# Designing a minibinder against OsmC

The target was the osmotically inducible protein OsmC from a Thermoleophilia bacterium.

Target sequence: MGDENRWSPEHLFLGSLASCTMISFLAHAEHKGLDVLEYSSEIGGTVMRRVEDGRYAFVHVHQRPRVVVAAGQAAKATELIGKAERDCFISASTTAEVQNDWDITEQ

Starting binder sequence: GDDDEQPYKFDASNSDLAFKIAKAAVKIKRKGDDDDVDELKKELKKLMKKAFKEAKKAAKAKEEGDDGEQVADASLFALLAILHALFFLFN

Co-folded model of the target and the binder:
């Protein structure tokens, strides 16, 4: 009960995906001069036995990145979302369905 | 084991420290050899030291039964941000 290991390989996989998404977004933001003031994310995933090969794998991952940008910059930040998602090698490398729900607000 | 059809669910959330590490790394990469980069490197080093302190704190918090999930997640994400930042800076 008290031996919950939140540093398991599964948590590391989810953490790597969330970190990859974050740094991809921040790299694009820096290139475009977007002022990112805060970035946080919650990520979860489900491991199930796959029908096609009977093996256990992540089948679904859901990220909820929350980004605060400077006043007047939310639309610009929203335009970077697609690029951040495409540039993450880890997202491209998994067979899991990755769903991203971004929450972008202004200071 | 035994419950082949049961889903296994995992979650985690990152922290402000992970964000600050990633942001510093991105700025350093864009500036390259600019004179201003030394201050960013000093800031990144401080953030990395803080991440290691938080990881040690997380190990002790598990023993003491605090809000250990948030502390564990924060330390995990901070250390992962360090690893990703190092990879980003050297590619």
């Amino acid at each position: 009960m008290g031996d919950e290991n939140r540093w398991s390989p599964e948590h590391l996989f989810l953490g790597s995906l969330a970190s990859c998404t974050m740094i991809s977004f921040l790299a694009h933001a820096e290139h475009k001069g977007l002022d990112v003031l805060e970035y946080s994310s919650e990520i979860g995933g489900t491991v199930m036995r796959r029908v096609e090969d009977g093996r256990y794998a992540f089948v679904h991952v859901h990220q909820r990145p929350r980004v605060v940008v400077a006043a007047g910059q939310a639309a610009k930040a929203t335009e970077l979302i697609g690029k951040a998602e495409r540039d993450c090698f880890i997202s491209a490398s998994t067979t899991a369905e990755v769903q991203n729900d971004w929450d972008i607000t202004e200071q | 084991g035994d419950d082949d059809e049961q889903p296994y669910k995992f979650d985690a959330s990152n922290s402000d420290l992970a964000f600050k590490i990633a942001k510093a790394a991105v700025k350093i990469k864009r500036k390259g050899d600019d004179d201003d980069v030394d201050e960013l490197k000093k800031e990144l080093k401080k953030l990395m030291k803080k991440a290691f302190k938080e990881a040690k704190k997380a190990a002790k918090a598990k023993e003491e039964g605090d809000d250990g999930e948030q502390v564990a997640d924060a330390s995990l994400f901070a250390l992962l941000a360090i690893l990703h930042a190092l990879f980003f800076l050297f590619n």

All structures and effects on binding described here were computed, not measured, and reflect how a structure prediction model judged each interface.

## The binder's strand and third helix

The first variant was Gln6→Asp, in the binder's strand, where the glutamine had no steady contact with the target. It ranked level with the starting design, which remained the parent, the design on which each new variant was built. The aspartate found no partner either, which probably explains the indifference.

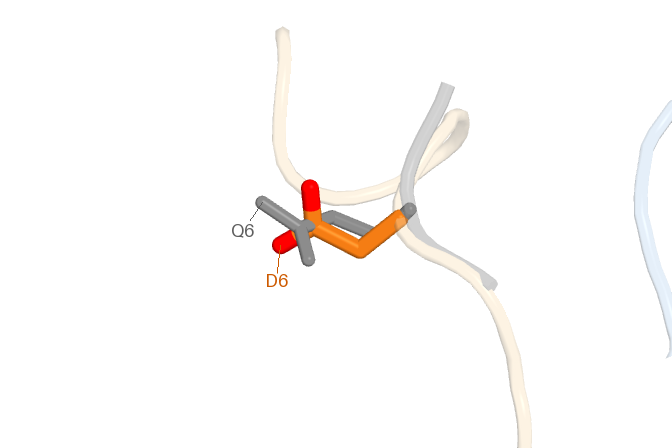
Gln6→Asp, with no target residue near enough to draw; close-ups show old side chains in gray, new ones in orange and target residues in blue. Throughout, dashed lines are the polar contacts of just the one model drawn; some don't hold up in repeat predictions, and the text doesn't count them.

Next came Tyr8→Phe + Glu69→Leu + Ala85→His. Binder Tyr8 paired its backbone with target Val47 and leaned on target Tyr56. In the third helix, Glu69 formed a salt bridge with target Arg6, and Ala85 grazed target Ile23. Predicted binding was weaker. Phe8 kept the strand contacts, but Leu69 and His85 had no steady partner, the binder shifted, and its Asp11 and Asp73 also let go of Arg6. Losing that whole acidic cluster may have contributed.

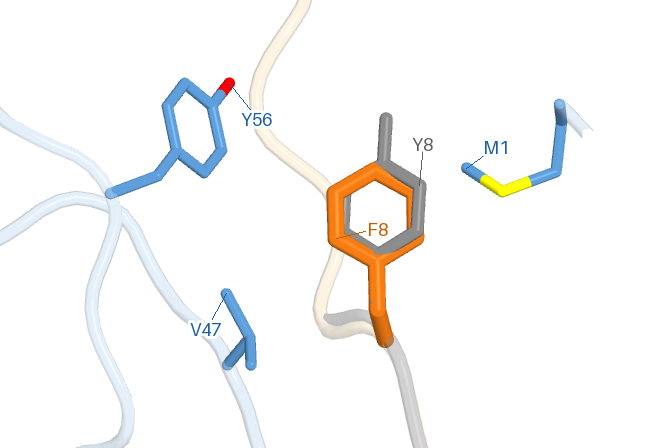
Tyr8→Phe beside target Met1, Val47 and Tyr56.

Asp73→Trp + Ser75→Met + Ala85→Ile altered only the third helix. Asp73 had been salt-bridged to target Arg6, while Ser75 and Ala85 brushed target Trp7 and Ile23, respectively. The variant ranked lower and could not be placed reliably on the target. Three larger side chains may have crowded this face.

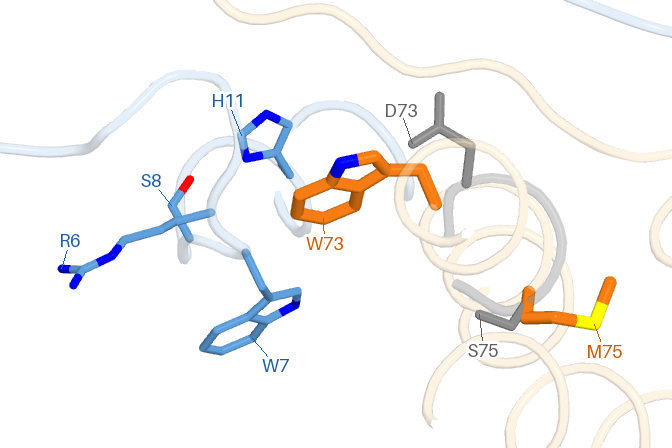
Asp73→Trp and Ser75→Met near target Arg6, Trp7, Ser8 and His11.

In Asp4→Ile + Phe10→Arg + Phe19→Ile, the outgoing Asp4 had a backbone hydrogen bond to target Tyr56. Phe10 sat among target Glu10, His11, Val47 and Phe58, and Phe19, in the first helix, covered target Leu26 and Val36 through Tyr39. The predicted loss was large, with no trustworthy binding arrangement. Removing two well-packed rings, and replacing one with a charge, was a plausible cause.

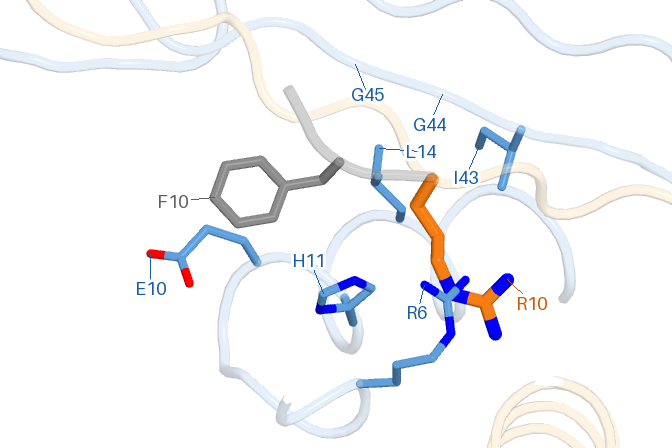
Phe10→Arg, overlaid on the parent's pose, near target Glu10, His11, Leu14 and Ile43.

Asp73→His changed the salt-bridge partner of target Arg6 on its own. It was predicted to be harmless, and the parent was kept. His73 rested against target His11 and hydrogen-bonded to it, while binder Asp11 lost Arg6 and binder Pro7 lost target Met48. The new contact seemingly offset these losses, so this salt bridge looked replaceable.

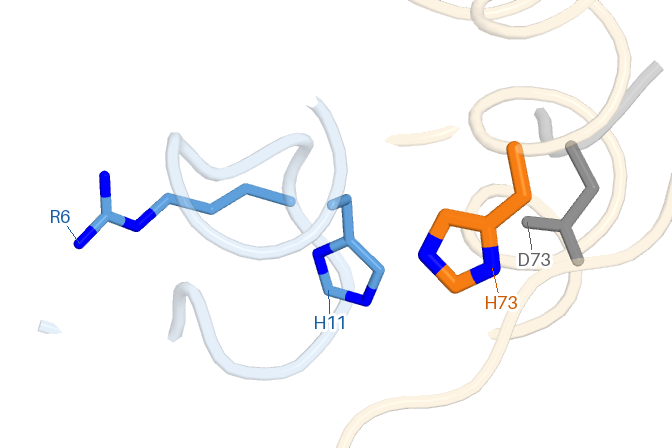
Asp73→His with target Arg6 and His11.

Gln6→Leu + Arg30→Ser + Leu76→Tyr touched the strand and two helices. Gln6 was unengaged, Arg30 lay against target Glu30 and His31 and hydrogen-bonded to the latter, and Leu76 nestled among target Trp7, His11 and Leu12. Predicted binding was essentially unchanged, and the parent stayed. Leu6 skimmed target Val47, Ser30 hydrogen-bonded to Glu30, Tyr76 retained only Trp7, and binder His84 reached target Ser16. Small gains and losses may have cancelled.

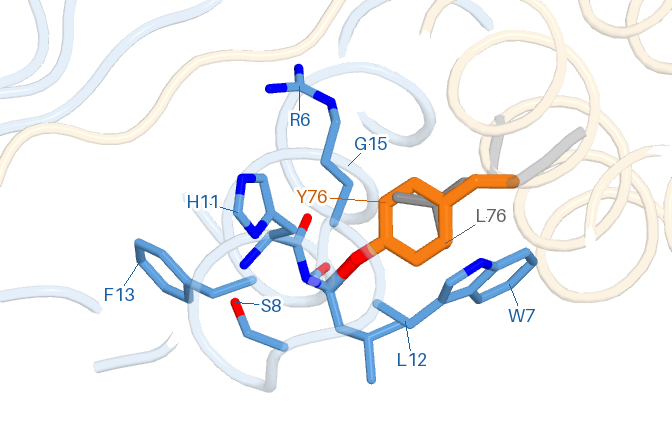
Leu76→Tyr near target Trp7, His11 and Leu12.

## The loop and first helix

Asn14→Tyr lay in the loop after the binder's strand. The asparagine fitted against target Ser40 and Ser41, bonding to the Ser41 backbone through both its own backbone and its side chain. The substitution was predicted to destabilize the complex, and no dependable pose emerged. A bulky ring probably could not reproduce the compact amide's fit at the target's strand edge.

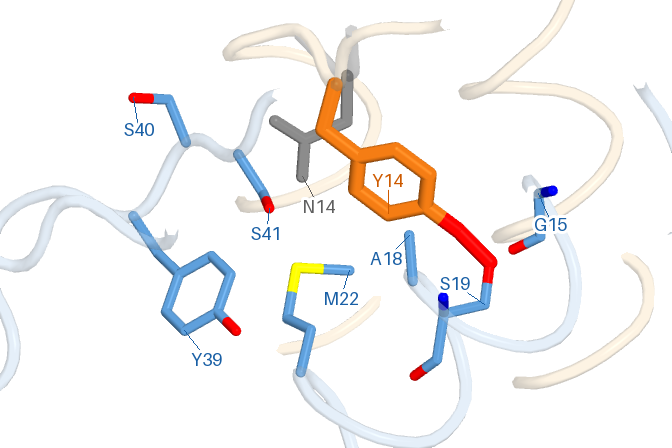
Asn14→Tyr near target Met22, Tyr39, Ser40 and Ser41.

Ala22→Gly removed a methyl group that rested on target Met22. This variant ranked higher and became the parent. Gly22 only brushed target Ile23 and Leu26; binder His84 gained target Ser16, while binder Asp11 and Glu69 lost contacts with target Arg6. Glycine usually costs helix stability, but here the extra room may have let the helix settle more comfortably. The contacts alone did not explain the gain.

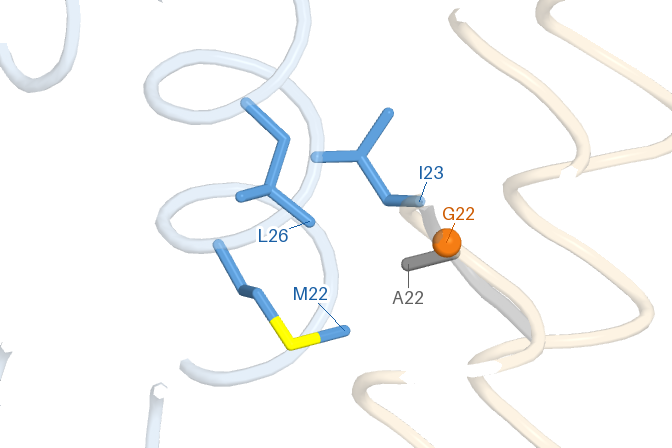
Ala22→Gly facing target Met22, Ile23 and Leu26.

On the new parent came Tyr8→Lys + Asn14→His + Lys27→Glu. Tyr8 lay against target Val47 and Tyr56, Asn14 against target Ser40 and Ser41, and Lys27 formed a salt bridge with target Glu30. Predicted binding was much weaker. Lys8 kept its backbone bond but lost the ring's packing, His14 additionally reached target Met22, and Glu27 put a negative charge beside Glu30. Binder Lys23 also lost its hydrogen bond to target Val36. Repulsion and lost packing likely outweighed the Arg6 contacts that returned elsewhere.

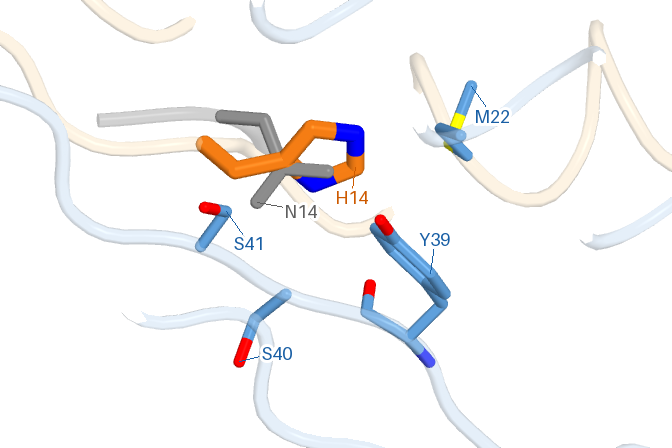
Asn14→His beside target Met22, Tyr39, Ser40 and Ser41.

## The strand and the surfaces beside it

Glu5→Asp + Phe10→Lys + Ala12→Ile ran along the binder's strand and flanking loops. Glu5 grazed target Tyr56, Phe10 filled the site by target Val47 and Phe58 while pairing with Gly45, and Ala12 paired with target Ile43. The variant ranked far lower. Asp5 skimmed target Arg49 and Ile12 kept its pairing, but Lys10 touched only target His11 and lost the Gly45 bond. As with arginine earlier, a charged chain appeared a poor substitute for the ring, though neither was tested alone.

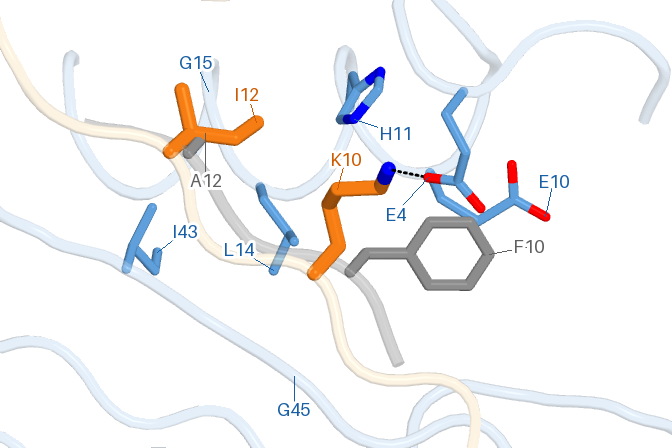
Phe10→Lys and Ala12→Ile near target Glu10, His11, Ile43 and Gly45.

The following variant combined Asn14→Leu + Lys62→Arg + Phe77→Tyr. Asn14 adjoined target Ser40 and Ser41, Lys62 touched target Asn5 from a loop, and Phe77 lay over target Gly15 and Ala18. Together they were predicted to be harmful. Leu14 reached target Ala18, Ser19 and Met22, Arg62 had no steady partner, and Tyr77 traded Ala18 for target His11. Binder Leu76 lost His11 and binder Leu79 lost target Trp7, suggesting that the third helix was less well seated.

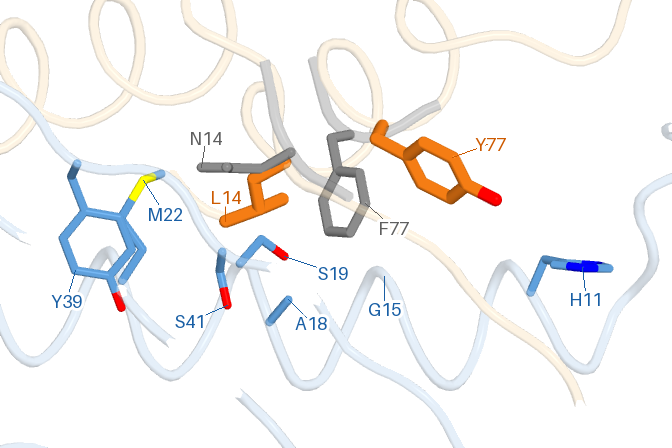
Asn14→Leu and Phe77→Tyr near target His11, Gly15, Ala18 and Met22.

With Lys9→Met + Lys27→Val + Glu69→Pro, the outgoing residues were a lysine skimming target Gly45 and Thr46, the lysine bridging to target Glu30, and a glutamate that by then had no steady contact. A large predicted loss followed, and the binder's placement was uncertain. Proline may have disturbed the third helix, and valine could not supply a salt bridge, but these effects were inseparable.

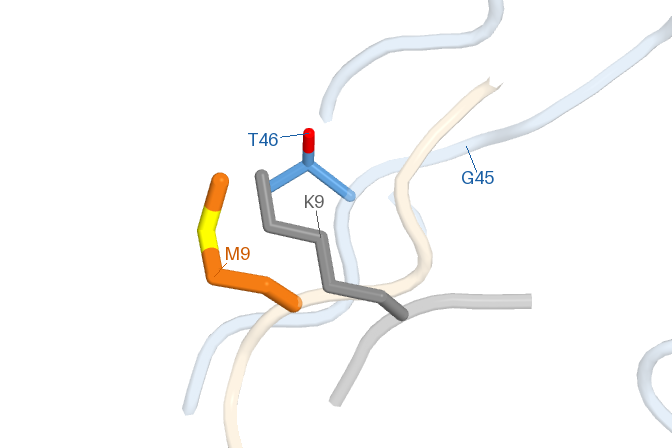
Lys9→Met beside target Gly45 and Thr46.

Phe10→Met + Ala12→Ser + Lys27→Phe replaced the ring beside target Val47 and Phe58, the alanine paired with target Ile43, and again the partner of target Glu30. This ranked far below the parent and yielded no credible pose. With no contacts to inspect, no single substitution could be blamed.

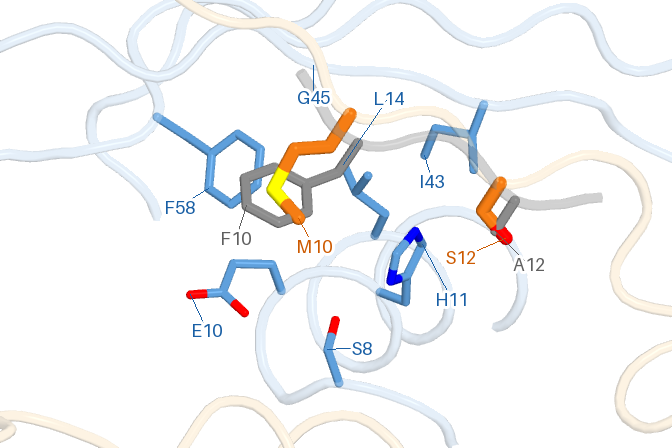
Phe10→Met and Ala12→Ser near target His11, Ile43, Gly45 and Phe58.

## The pairing with the target's strand

Gln6→Arg revisited a binder position that still lacked a steady contact. Predicted binding weakened. The arginine merely grazed target Val47, and binder Glu69 regained contact with the target's own Arg6. These contacts did not explain why arginine fared worse than aspartate had.

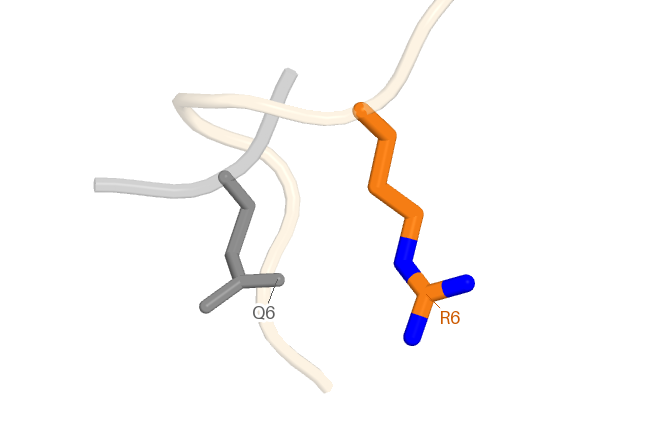
Gln6→Arg, with the parent overlaid on the new pose and no target residue close enough to draw.

Lys9→Tyr + Phe10→Met + Ala59→Glu came next. Lys9 skimmed target Gly45 and Thr46, Phe10 occupied the site by target Val47 and Phe58, and Ala59, in the second helix, had no steady contact. The combination was predicted to stabilize the complex and became the parent.

The binder shifted, and its strand slid by two residues along the target's. Gln6 took over the pairing with Val47, while Tyr8 paired with Gly45 and filled the site Phe10 had left. Met10 paired with target Ile43 and lay against it and Gly15. Tyr9 hydrogen-bonded to target Glu42 and, through backbone, to target Arg6; Glu59 stayed unengaged. The new register probably helped by keeping an aromatic ring in place while adding contacts. Met10 had also appeared in a much lower-ranking variant, so credit belonged to the combination.

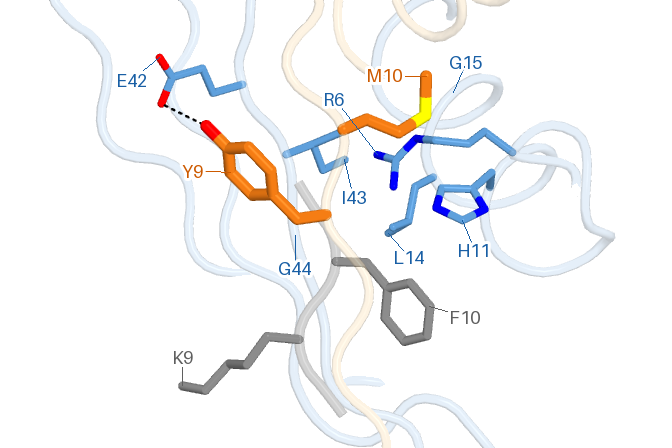
Lys9→Tyr and Phe10→Met, with the previous parent overlaid on the new pose, near target Arg6, Gly15, Glu42 and Ile43.

From this parent came Gln6→Arg + Ser15→Gly + Leu80→Ala. Gln6 now paired with target Val47, Ser15 had no steady contact, and Leu80 covered target Leu12 and Gly15. The predicted loss was severe. The binder moved, its Arg6 and Gly15 had no steady partners, Ala80 met target Ile23 instead, and Lys23 lost target Val36. Shortening the leucine may have unseated the helix, although arginine at position 6 had already ranked lower by itself.

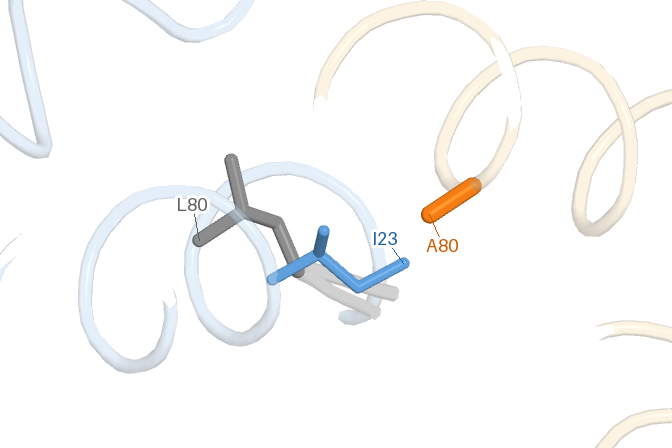
Leu80→Ala, with the parent overlaid on the new pose, beside target Ile23.

In Ala12→Pro + Ala18→Glu + Phe87→Ser, Ala12 had been pairing with target Ser41, Ala18 brushed target Met22, and Phe87 rested on target Phe89. The variant ranked much lower, with no reliable placement. Proline lacks the backbone NH used in strand pairing, glutamate brought charge toward a nonpolar residue, and serine removed an aromatic contact; any of these could have contributed.

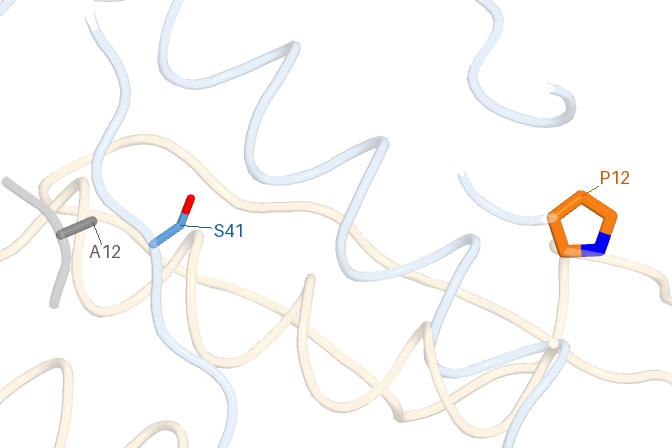
Ala12→Pro, overlaid on the parent's pose, beside target Ser41.

## What OsmC wants from a binder

The best design carried Lys9→Tyr + Phe10→Met + Ala22→Gly + Ala59→Glu. It ranked far higher than the starting design, and its interface was predicted with confidence.

Final binder sequence: GDDDEQPYYMDASNSDLAFKIGKAAVKIKRKGDDDDVDELKKELKKLMKKAFKEAKKAEKAKEEGDDGEQVADASLFALLAILHALFFLFN

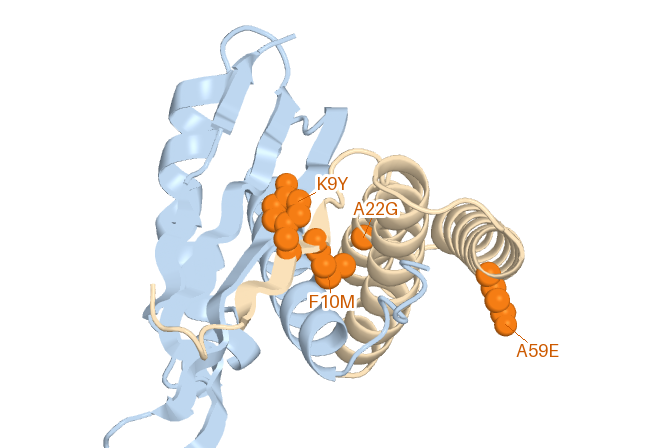
The final complex, with the target in pale blue, the binder in pale orange and the side chains that differ from the start as orange spheres.

The predictions favored a binder strand whose backbone paired with target Ser41, Ile43, Gly45 and Val47. They also favored an aromatic ring among target Glu10, His11, Val47 and Phe58, supplied first by binder Phe10 and later by Tyr8. In the later register, binder Tyr9 engaged target Glu42 and Met10 covered target Gly15 and Ile43.

The helices supplied mostly nonpolar packing. Binder Phe19 covered target Leu26 and Val36 through Tyr39, and glycine outranked alanine at binder position 22. Binder Leu76, Leu79 and Leu80 lay across target Trp7, His11, Leu12 and Gly15, with Phe77 on target Ala18, Ser19 and Met22, and Phe87 on target Phe89. Polar contacts were more negotiable: binder position 73 accepted aspartate facing target Arg6 or histidine facing target His11.

The clearest things to avoid, each tested alone before the strand slid, were tyrosine at binder position 14 and arginine at position 6. Combined substitutions also argued, less directly, against a charge in the aromatic site, an acid beside target Glu30, proline at binder positions 12 or 69, and smaller side chains in place of binder Phe19, Leu80 or Phe87.